User: The target is an HPr family phosphocarrier protein from Oscillospiraceae, and the binder is a nanobody.

Target sequence: MIQKVKIAGVQQIKALVDAACGLDSDVGVHDANGEIADAKSILGILRLDYSRPVQIVSENERALRICVRAVTA

Starting design: EVQLVESGGGLVQPGRSLTLSCAASGFTDSNDIVGWYRQAPGKQRELVAAILGSSSDYADSVKGRFTISRDNAKNSIYLQMNSLRPEDTALYYCAALIDDGDPLKKYWGQGTQVTVSS

In silico complex, binder last:
């Protein structure tokens, strides 16, 4: 399950990390350069390039929906 | 314009401590997502510590030895490095994600050299 999103602000990143940390399921973030981070990892999230849209990835459809809504709200 | 300036690097013996500082200017409020990277000669740049809001995280190689902190009144970010090892030798950069437009991008300092040598 994959959803592409544009992250344009630091508050969206905080919302994503907070949402992911509230979940039992794994949620990944893939940037356009092929870097992959755990959405629960502050280090991983800071490494990514946000100048282009990123992919939010999870095998759990509900977890994906929650994280996407957190970023797009 | 956003500027980040690192200081506090130097030559120290193994087991000693250093505190790095990153002075931030050109933006008005907290930079909620800030980190310290390091790059040893011939190696890729490595993120070793980051702070997001009130939460911090560390690479396994420095966990328990390094502490990142922030002083919003001074608009400064610090890296306390204890129990330094020769493998900590690197050019240390602070970096920040800052909401100053689209696209969201990282800003970097020029770096401060830390050398740990017996």
């Amino acid at each position: 399950m994959i959803q592409k999103v544009k992250i344009a602000g630091v508050q969206q990143i905080k919302a994503l990390v907070d949402a992911a940390c509230g979940l039992d399921s794994d949620v990944g973030v893939h940037d356009a350069n092929g870097e992959i981070a755990d959405a629960k990892s502050i280090l991983g999230i800071l490494r990514l390039d946000y100048s282009r849209p990123v992919q939010i990835v999870s095998e759990n459809e509900r977890a994906l929906r929650i994280c996407v809504r957190a970023v797009t709200a | 314009e956003v500027q980040l300036v690192e200081s506090g690097g130097g030559l120290v013996q193994p087991g000693r401590s250093l505190t790095l500082s990153c002075a931030a200017s050109g933006f008005t409020d907290s930079n909620d997502i800030v980190g310290w990277y390091r790059q040893a000669p011939g190696k890729q740049r490595e993120l070793v510590a980051a702070i997001l809001g009130s939460s911090s995280d560390y690479a396994d190689s420095v966990k328990g030895r390094f502490t990142i902190s922030r002083d919003n009144a001074k608009n400064s970010i610090y890296l306390q490095m204890n129990s330094l090892r020769p493998e900590d030798t690197a050019l240390y950069y602070c970096a920040a994600l800052i909401d100053d437009g689209d696209p969201l991008k990282k800003y970097w300092g020029q770096g401060t050299q830390v050398t740990v040598s017996s």

How does this design sit on the target?

Reply: All structures and outcomes here are computational predictions, and none has been measured. Numbering runs sequentially along each chain, without an antibody numbering scheme.

The nanobody covers a largely hydrophobic, helical face. Its I33 in CDR1 meets target V10, I13 and L46, and framework L47 lies against target L43, L46 and R47. In CDR2, L52 covers target K14, V17 and I42. In CDR3, L104 nestles among target A8, G9, I13 and Y50, D102 forms a salt bridge with target K6, and K106 hydrogen-bonds to the target backbone at L46 and R47. Each variant is compared with the incumbent, the best design so far.

User: What does D57E in CDR2 do?

Reply: It ranks higher and becomes the incumbent. D57 simply rests against target L43. Glutamate keeps that contact and hydrogen-bonds to target S41 and the backbone of I42. Its extra methylene probably brings the carboxylate within reach of the start of a helix, where exposed backbone amides welcome negative charge. Elsewhere, binder I33 shifts from target I13 to I42, and contacts with target R47 drop away.

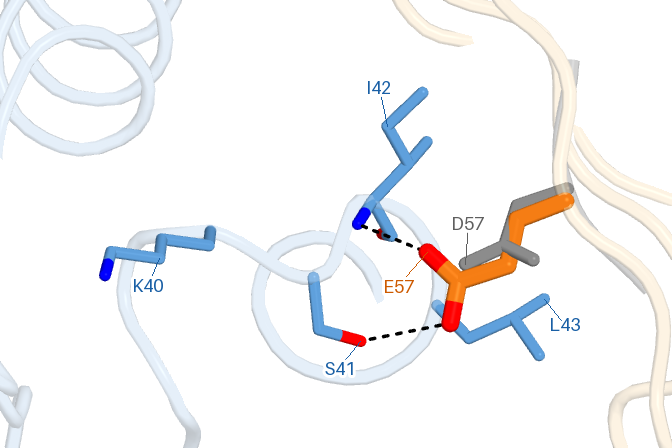
D57E beside target K40, S41, I42 and L43, with the old side chain gray, the new one orange and target residues blue. In every panel, a dashed line is a polar contact in that particular model; the discussion ignores those that don't recur across predictions.

User: With E57 in place, what about K106R in CDR3?

Reply: This variant ranks far lower. Lysine both leans on target L46 and hydrogen-bonds to its backbone. Arginine bonds to the target backbone at L46 and L48 but gives up the packing. The charge is unchanged, so the fit of the side chain seems to matter.

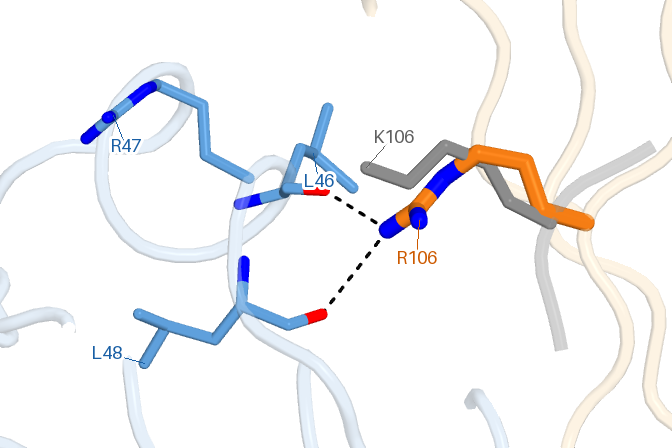
K106R with target L46, R47 and L48.

User: And D102Q, in the same loop?

Reply: It ranks about the same, so the incumbent stays. Despite the starting salt bridge, D102 only grazes target K6 in the incumbent, and glutamine finds no lasting partner. That charge pairing appears dispensable.

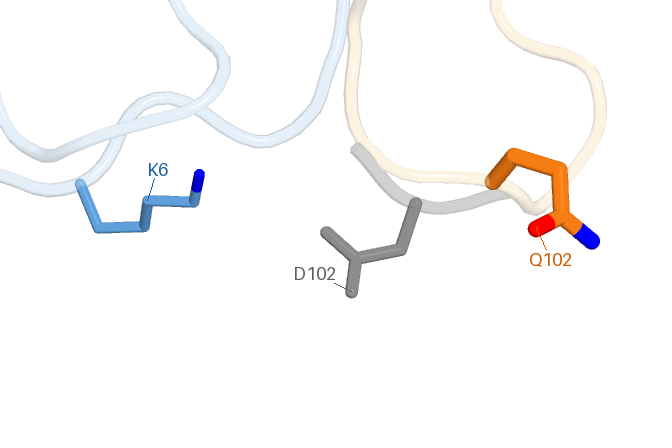
D102Q near target K6.

User: How does N31D in CDR1 fare?

Reply: The ranking hardly moves, and N31 is kept. Asparagine lies against target Q11, whereas aspartate makes no consistent contact, suggesting that this touch contributes little.

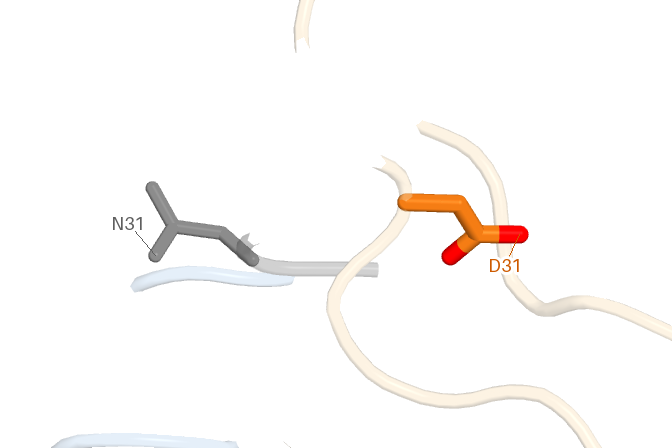
N31D, with the old binder overlaid on the new pose and no target residue close enough to draw.

User: What happens with L104I in CDR3?

Reply: It comes out about level and is not adopted. Isoleucine preserves leucine's contacts with target G9, I13 and Y50 while exchanging A8 for I7. A branched hydrophobic residue of the same size apparently fills this hollow equally well.

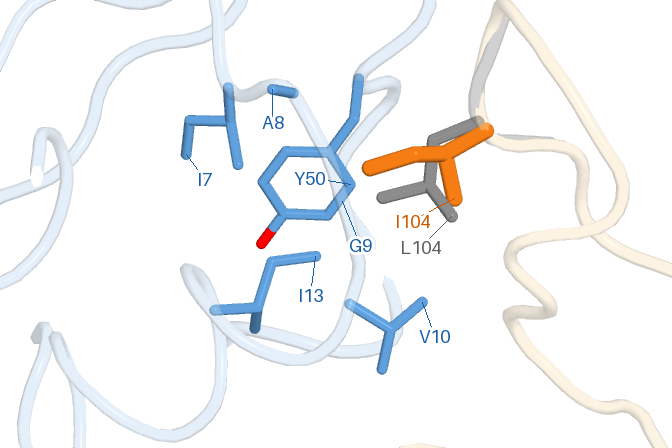
L104I among target I7, A8, G9, I13 and Y50.

User: And L104Y?

Reply: Tyrosine ranks far lower. It hydrogen-bonds to the backbone of target I7 and lies against Y50 and S51, but abandons target A8, G9 and I13. Binder L97 also loses target Y50. The larger, polar-tipped ring probably cannot settle where leucine does.

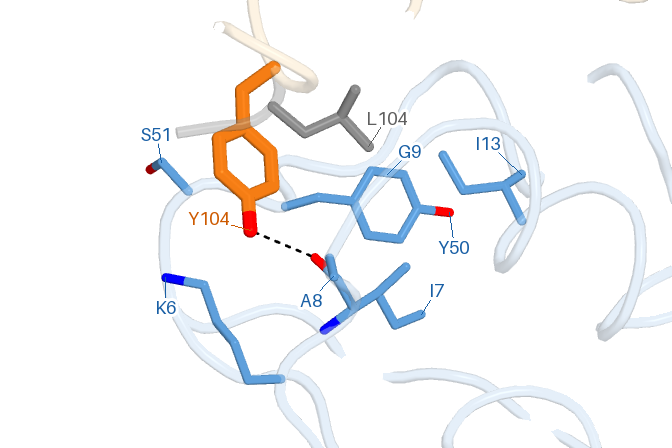
L104Y with target I7, A8, G9, I13, Y50 and S51.

User: What about a small residue there, L104S?

Reply: That also ranks far below the incumbent. Serine meets only target S51, giving up all of leucine's partners, and binder L97 again parts from target Y50. Together, these variants suggest that the hollow needs a medium-sized aliphatic side chain.

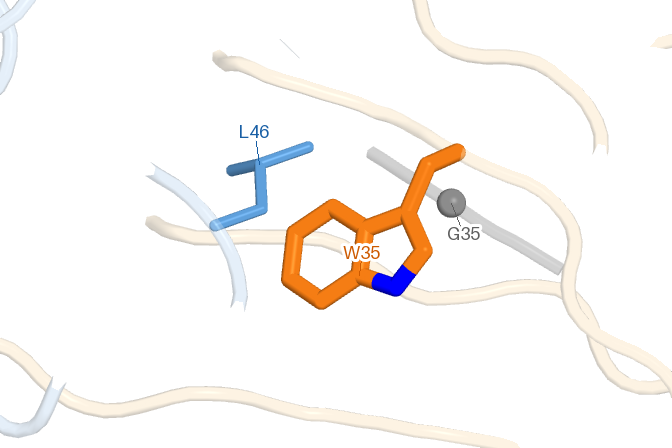
L104S with target A8, I13, Y50 and S51.

User: How does G35W in CDR1 compare?

Reply: It ranks much lower. Glycine scarcely reaches target L46. Tryptophan presses against it, but binder L97 loses its hold on target L46 and Y50. The bulky ring likely disrupts packing that a neighbor already supplies.

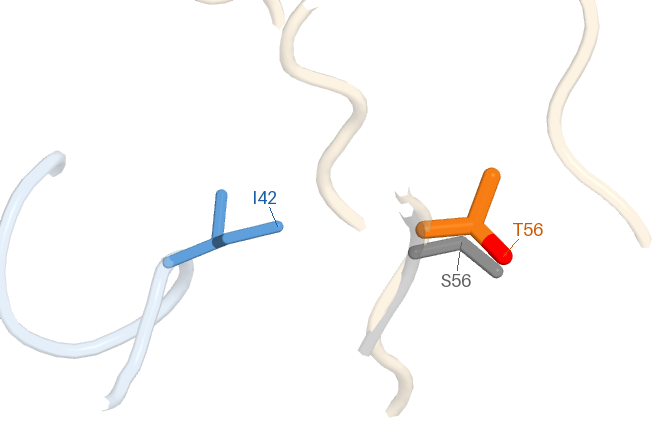
G35W beside target L46.

User: What does S56T do in CDR2?

Reply: The rank is essentially unchanged, and serine stays. Both residues only brush target I42, so the added methyl group seems to find nothing useful to cover.

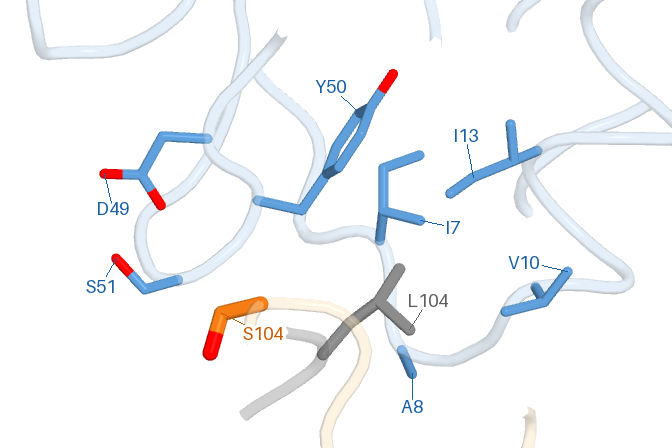
S56T near target I42.

User: And I98F in CDR3?

Reply: It roughly ties with the incumbent and is left out. Either side chain just skims target V10. Contacts gained elsewhere, including binder A50 against target I42, bring no clear benefit.

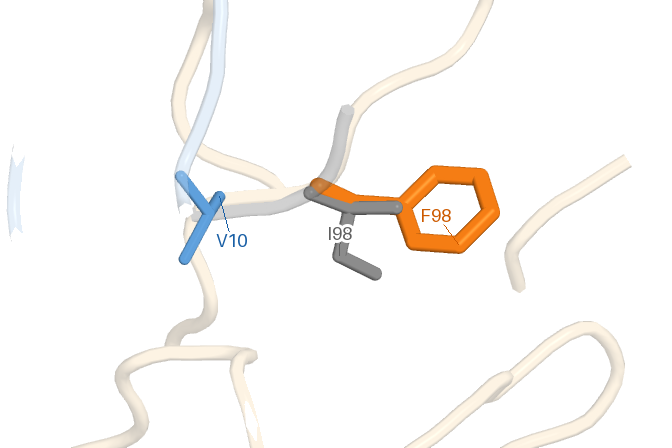
I98F near target V10.

User: What comes of D32N in CDR1?

Reply: It ranks about the same, so D32 remains. Aspartate and asparagine both sit at the fringe of target V10, where the charge appears to matter little.

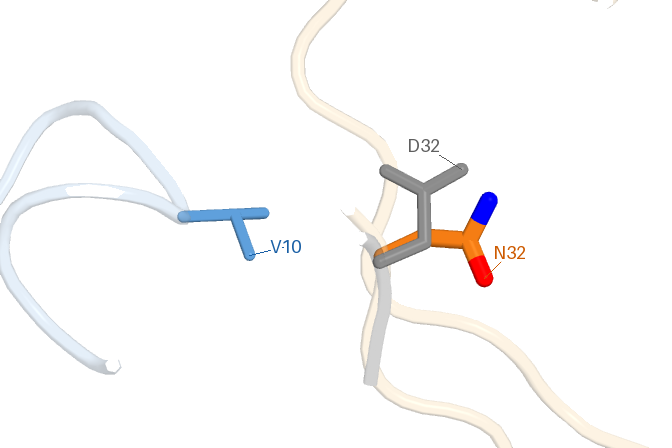
D32N near target V10.

User: How about Y58L in CDR2?

Reply: There is no real change in rank, and tyrosine is retained. Contact with target L43 is marginal before and after. Binder A50 picks up target I42 and L43, without evident advantage.

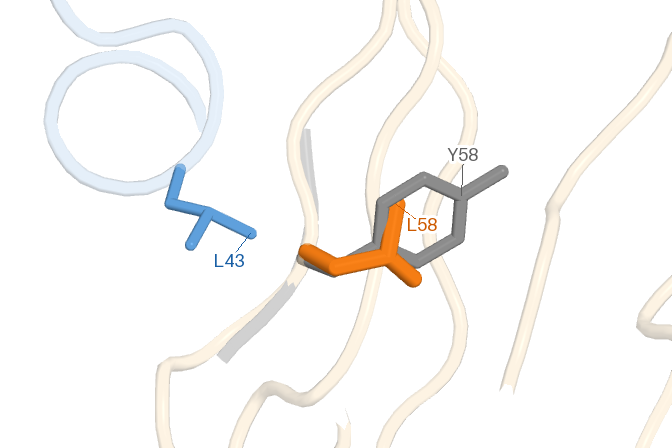
Y58L near target L43.

User: Where does L52H, also in CDR2, land?

Reply: Far lower than the incumbent. Leucine spans target K14, V17 and I42, while histidine keeps K14 and I42 but loses V17. A flat, more polar ring is probably a poor match for this greasy patch between helices.

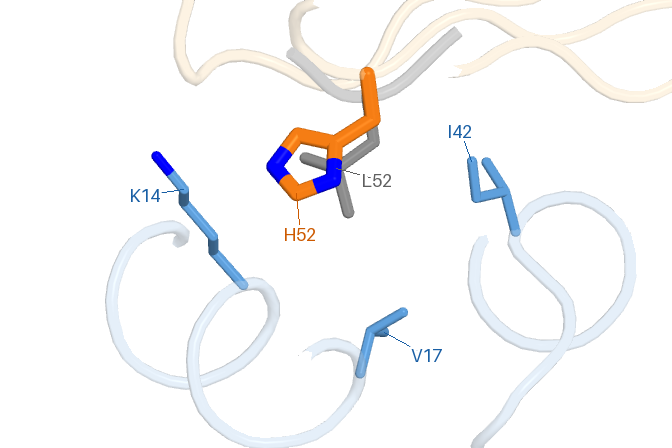
L52H with target K14, V17 and I42.

User: And L52Y?

Reply: This mutation ranks far lower too. Tyrosine likewise retains target K14 and I42 but misses V17. Since rings of different sizes lose the same contact, leucine's branched, nonpolar shape looks important.

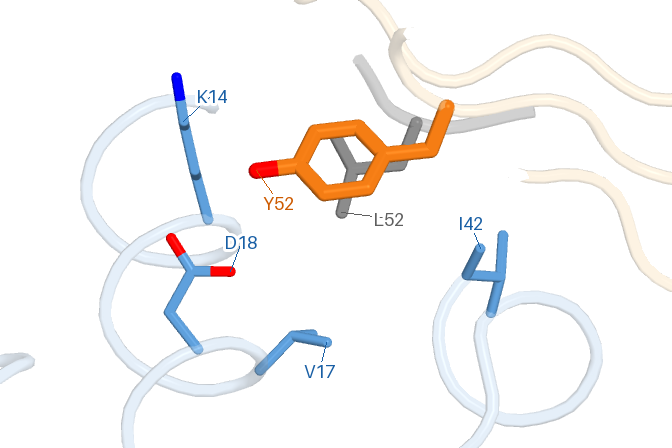
L52Y with target K14, V17, D18 and I42.

User: What is the effect of D99Q in CDR3?

Reply: The variant ranks lower. Aspartate sits against target G9 and V10, whereas glutamine moves to target A8 and hydrogen-bonds to its backbone. Binder K106 also stops packing against target L46. The new contacts may not repay those losses.

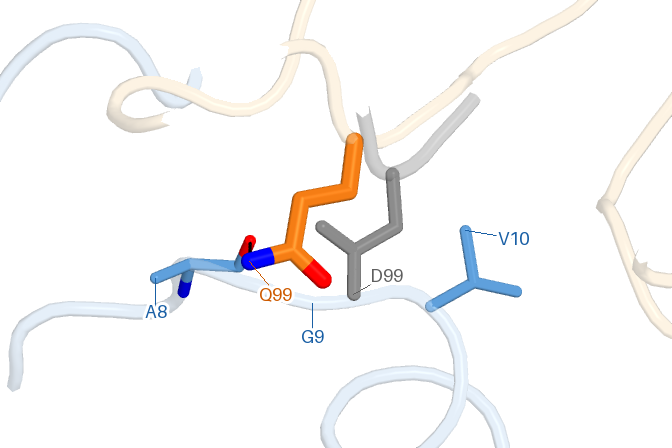
D99Q beside target A8, G9 and V10.

User: How does S55R in CDR2 fare?

Reply: It ranks higher, making D57E/S55R the incumbent. Serine hardly reaches target I42. Arginine stretches across target V17, C21 and I42 and forms a salt bridge with D18. It plausibly suits this spot because its hydrocarbon stem covers nonpolar surface while its charged tip reaches an acid. Binder I33 meanwhile returns from target I42 to I13.

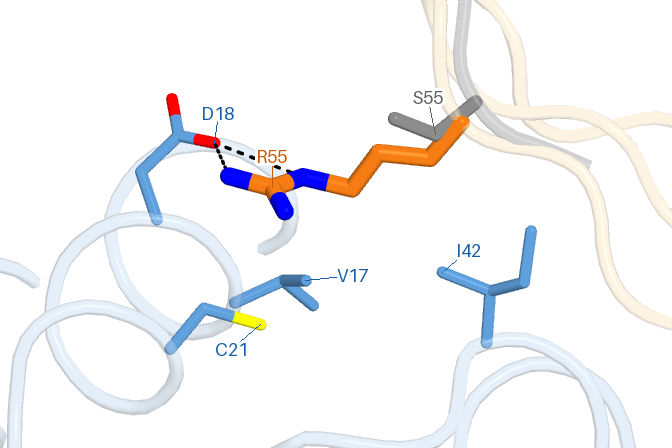
S55R with target V17, D18, C21 and I42.

User: On that background, what does I33L in CDR1 do?

Reply: Leucine ranks higher and is carried forward in the new incumbent. Isoleucine contacts target I13 and L46. Leucine keeps L46 and trades I13 for target I42 and I45. Size and hydrophobicity hardly change, so moving the branch farther from the backbone probably improves the fit against that helix.

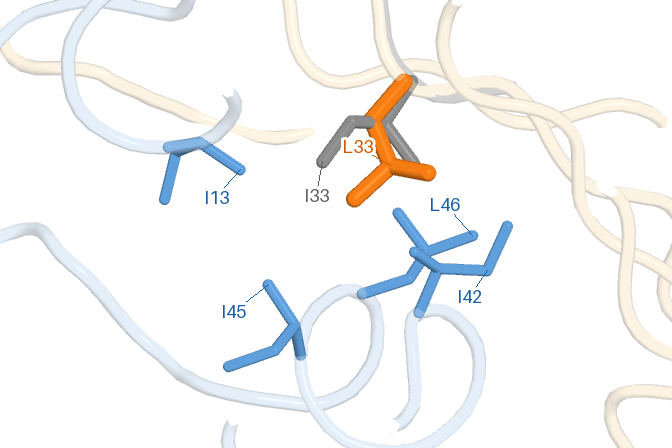
I33L among target I13, I42, I45 and L46.

User: What about K106F in CDR3?

Reply: It ranks far lower. Phenylalanine still rests on target L46, but its side chain cannot make lysine's hydrogen bond to the backbone. Binder L97 also loses target L46, and binder R55 loses target I42. Read alongside K106R, this suggests that the position needs packing and hydrogen bonding together.

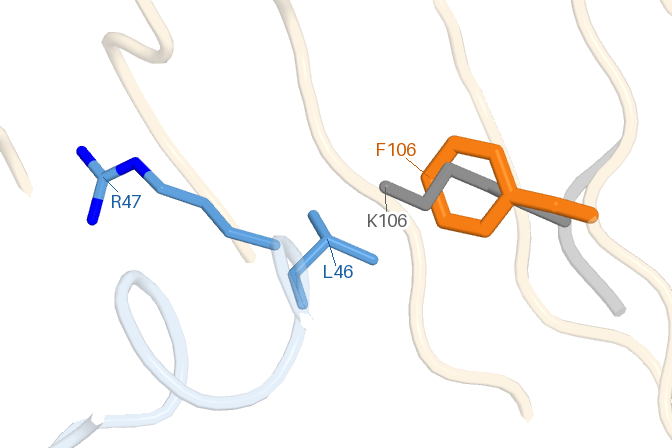
K106F beside target L46 and R47.

User: And N31D again, on the current incumbent?

Reply: Once more it ranks about the same and is not adopted. Here N31 hydrogen-bonds to target Q11 and lies against Q11 and K14. Aspartate keeps only the K14 contact, so the bond to Q11 appears inessential.

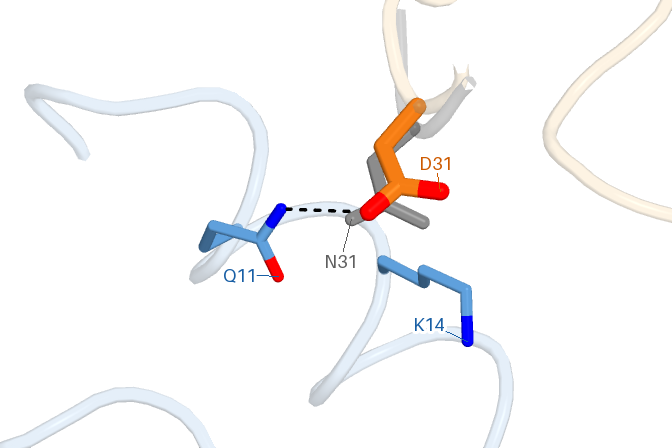
N31D with target Q11 and K14.

User: Which design comes out best overall?

Reply: I33L/S55R/D57E, which ranks far higher than the start and has a confidently predicted interface.

Final design: EVQLVESGGGLVQPGRSLTLSCAASGFTDSNDLVGWYRQAPGKQRELVAAILGSRSEYADSVKGRFTISRDNAKNSIYLQMNSLRPEDTALYYCAALIDDGDPLKKYWGQGTQVTVSS

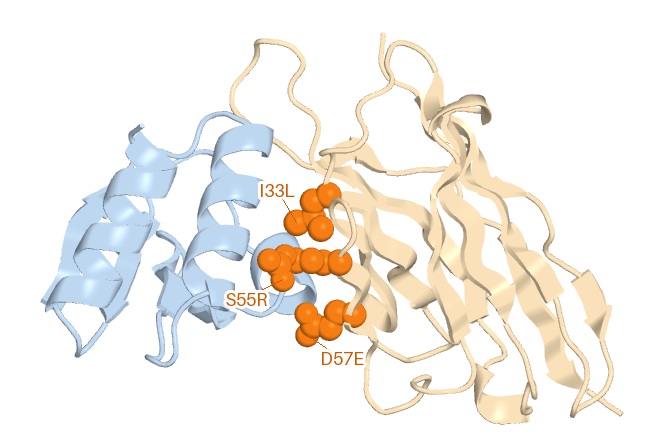
The final complex, with the target pale blue, the binder pale orange and the side chains of I33L/S55R/D57E as orange spheres.

User: What does this target want from a binder?

Reply: The predictions favor closely fitting aliphatic side chains over its hydrophobic face. Binder L33 covers target I42, I45 and L46, binder L52 reaches target V17, and leucine or isoleucine at binder position 104 fills the hollow by target I13 and Y50. Binder L47 and L97 add packing, though no variant tests them.

Around that core, they favor long polar side chains that both pack and bond: binder E57 at target S41 and the adjoining backbone, binder R55 at target D18, and binder K106 at target L46.

They disfavor histidine or tyrosine at binder position 52, tyrosine or serine at 104, tryptophan at 35, arginine or phenylalanine at 106 and, less severely, glutamine at 99. The mutations tried at binder positions 31, 32, 56, 58, 98 and 102 make little difference. Across these variants, a new polar bond tends to improve predicted binding when the side chain also keeps or extends its packing, but not when that packing is sacrificed.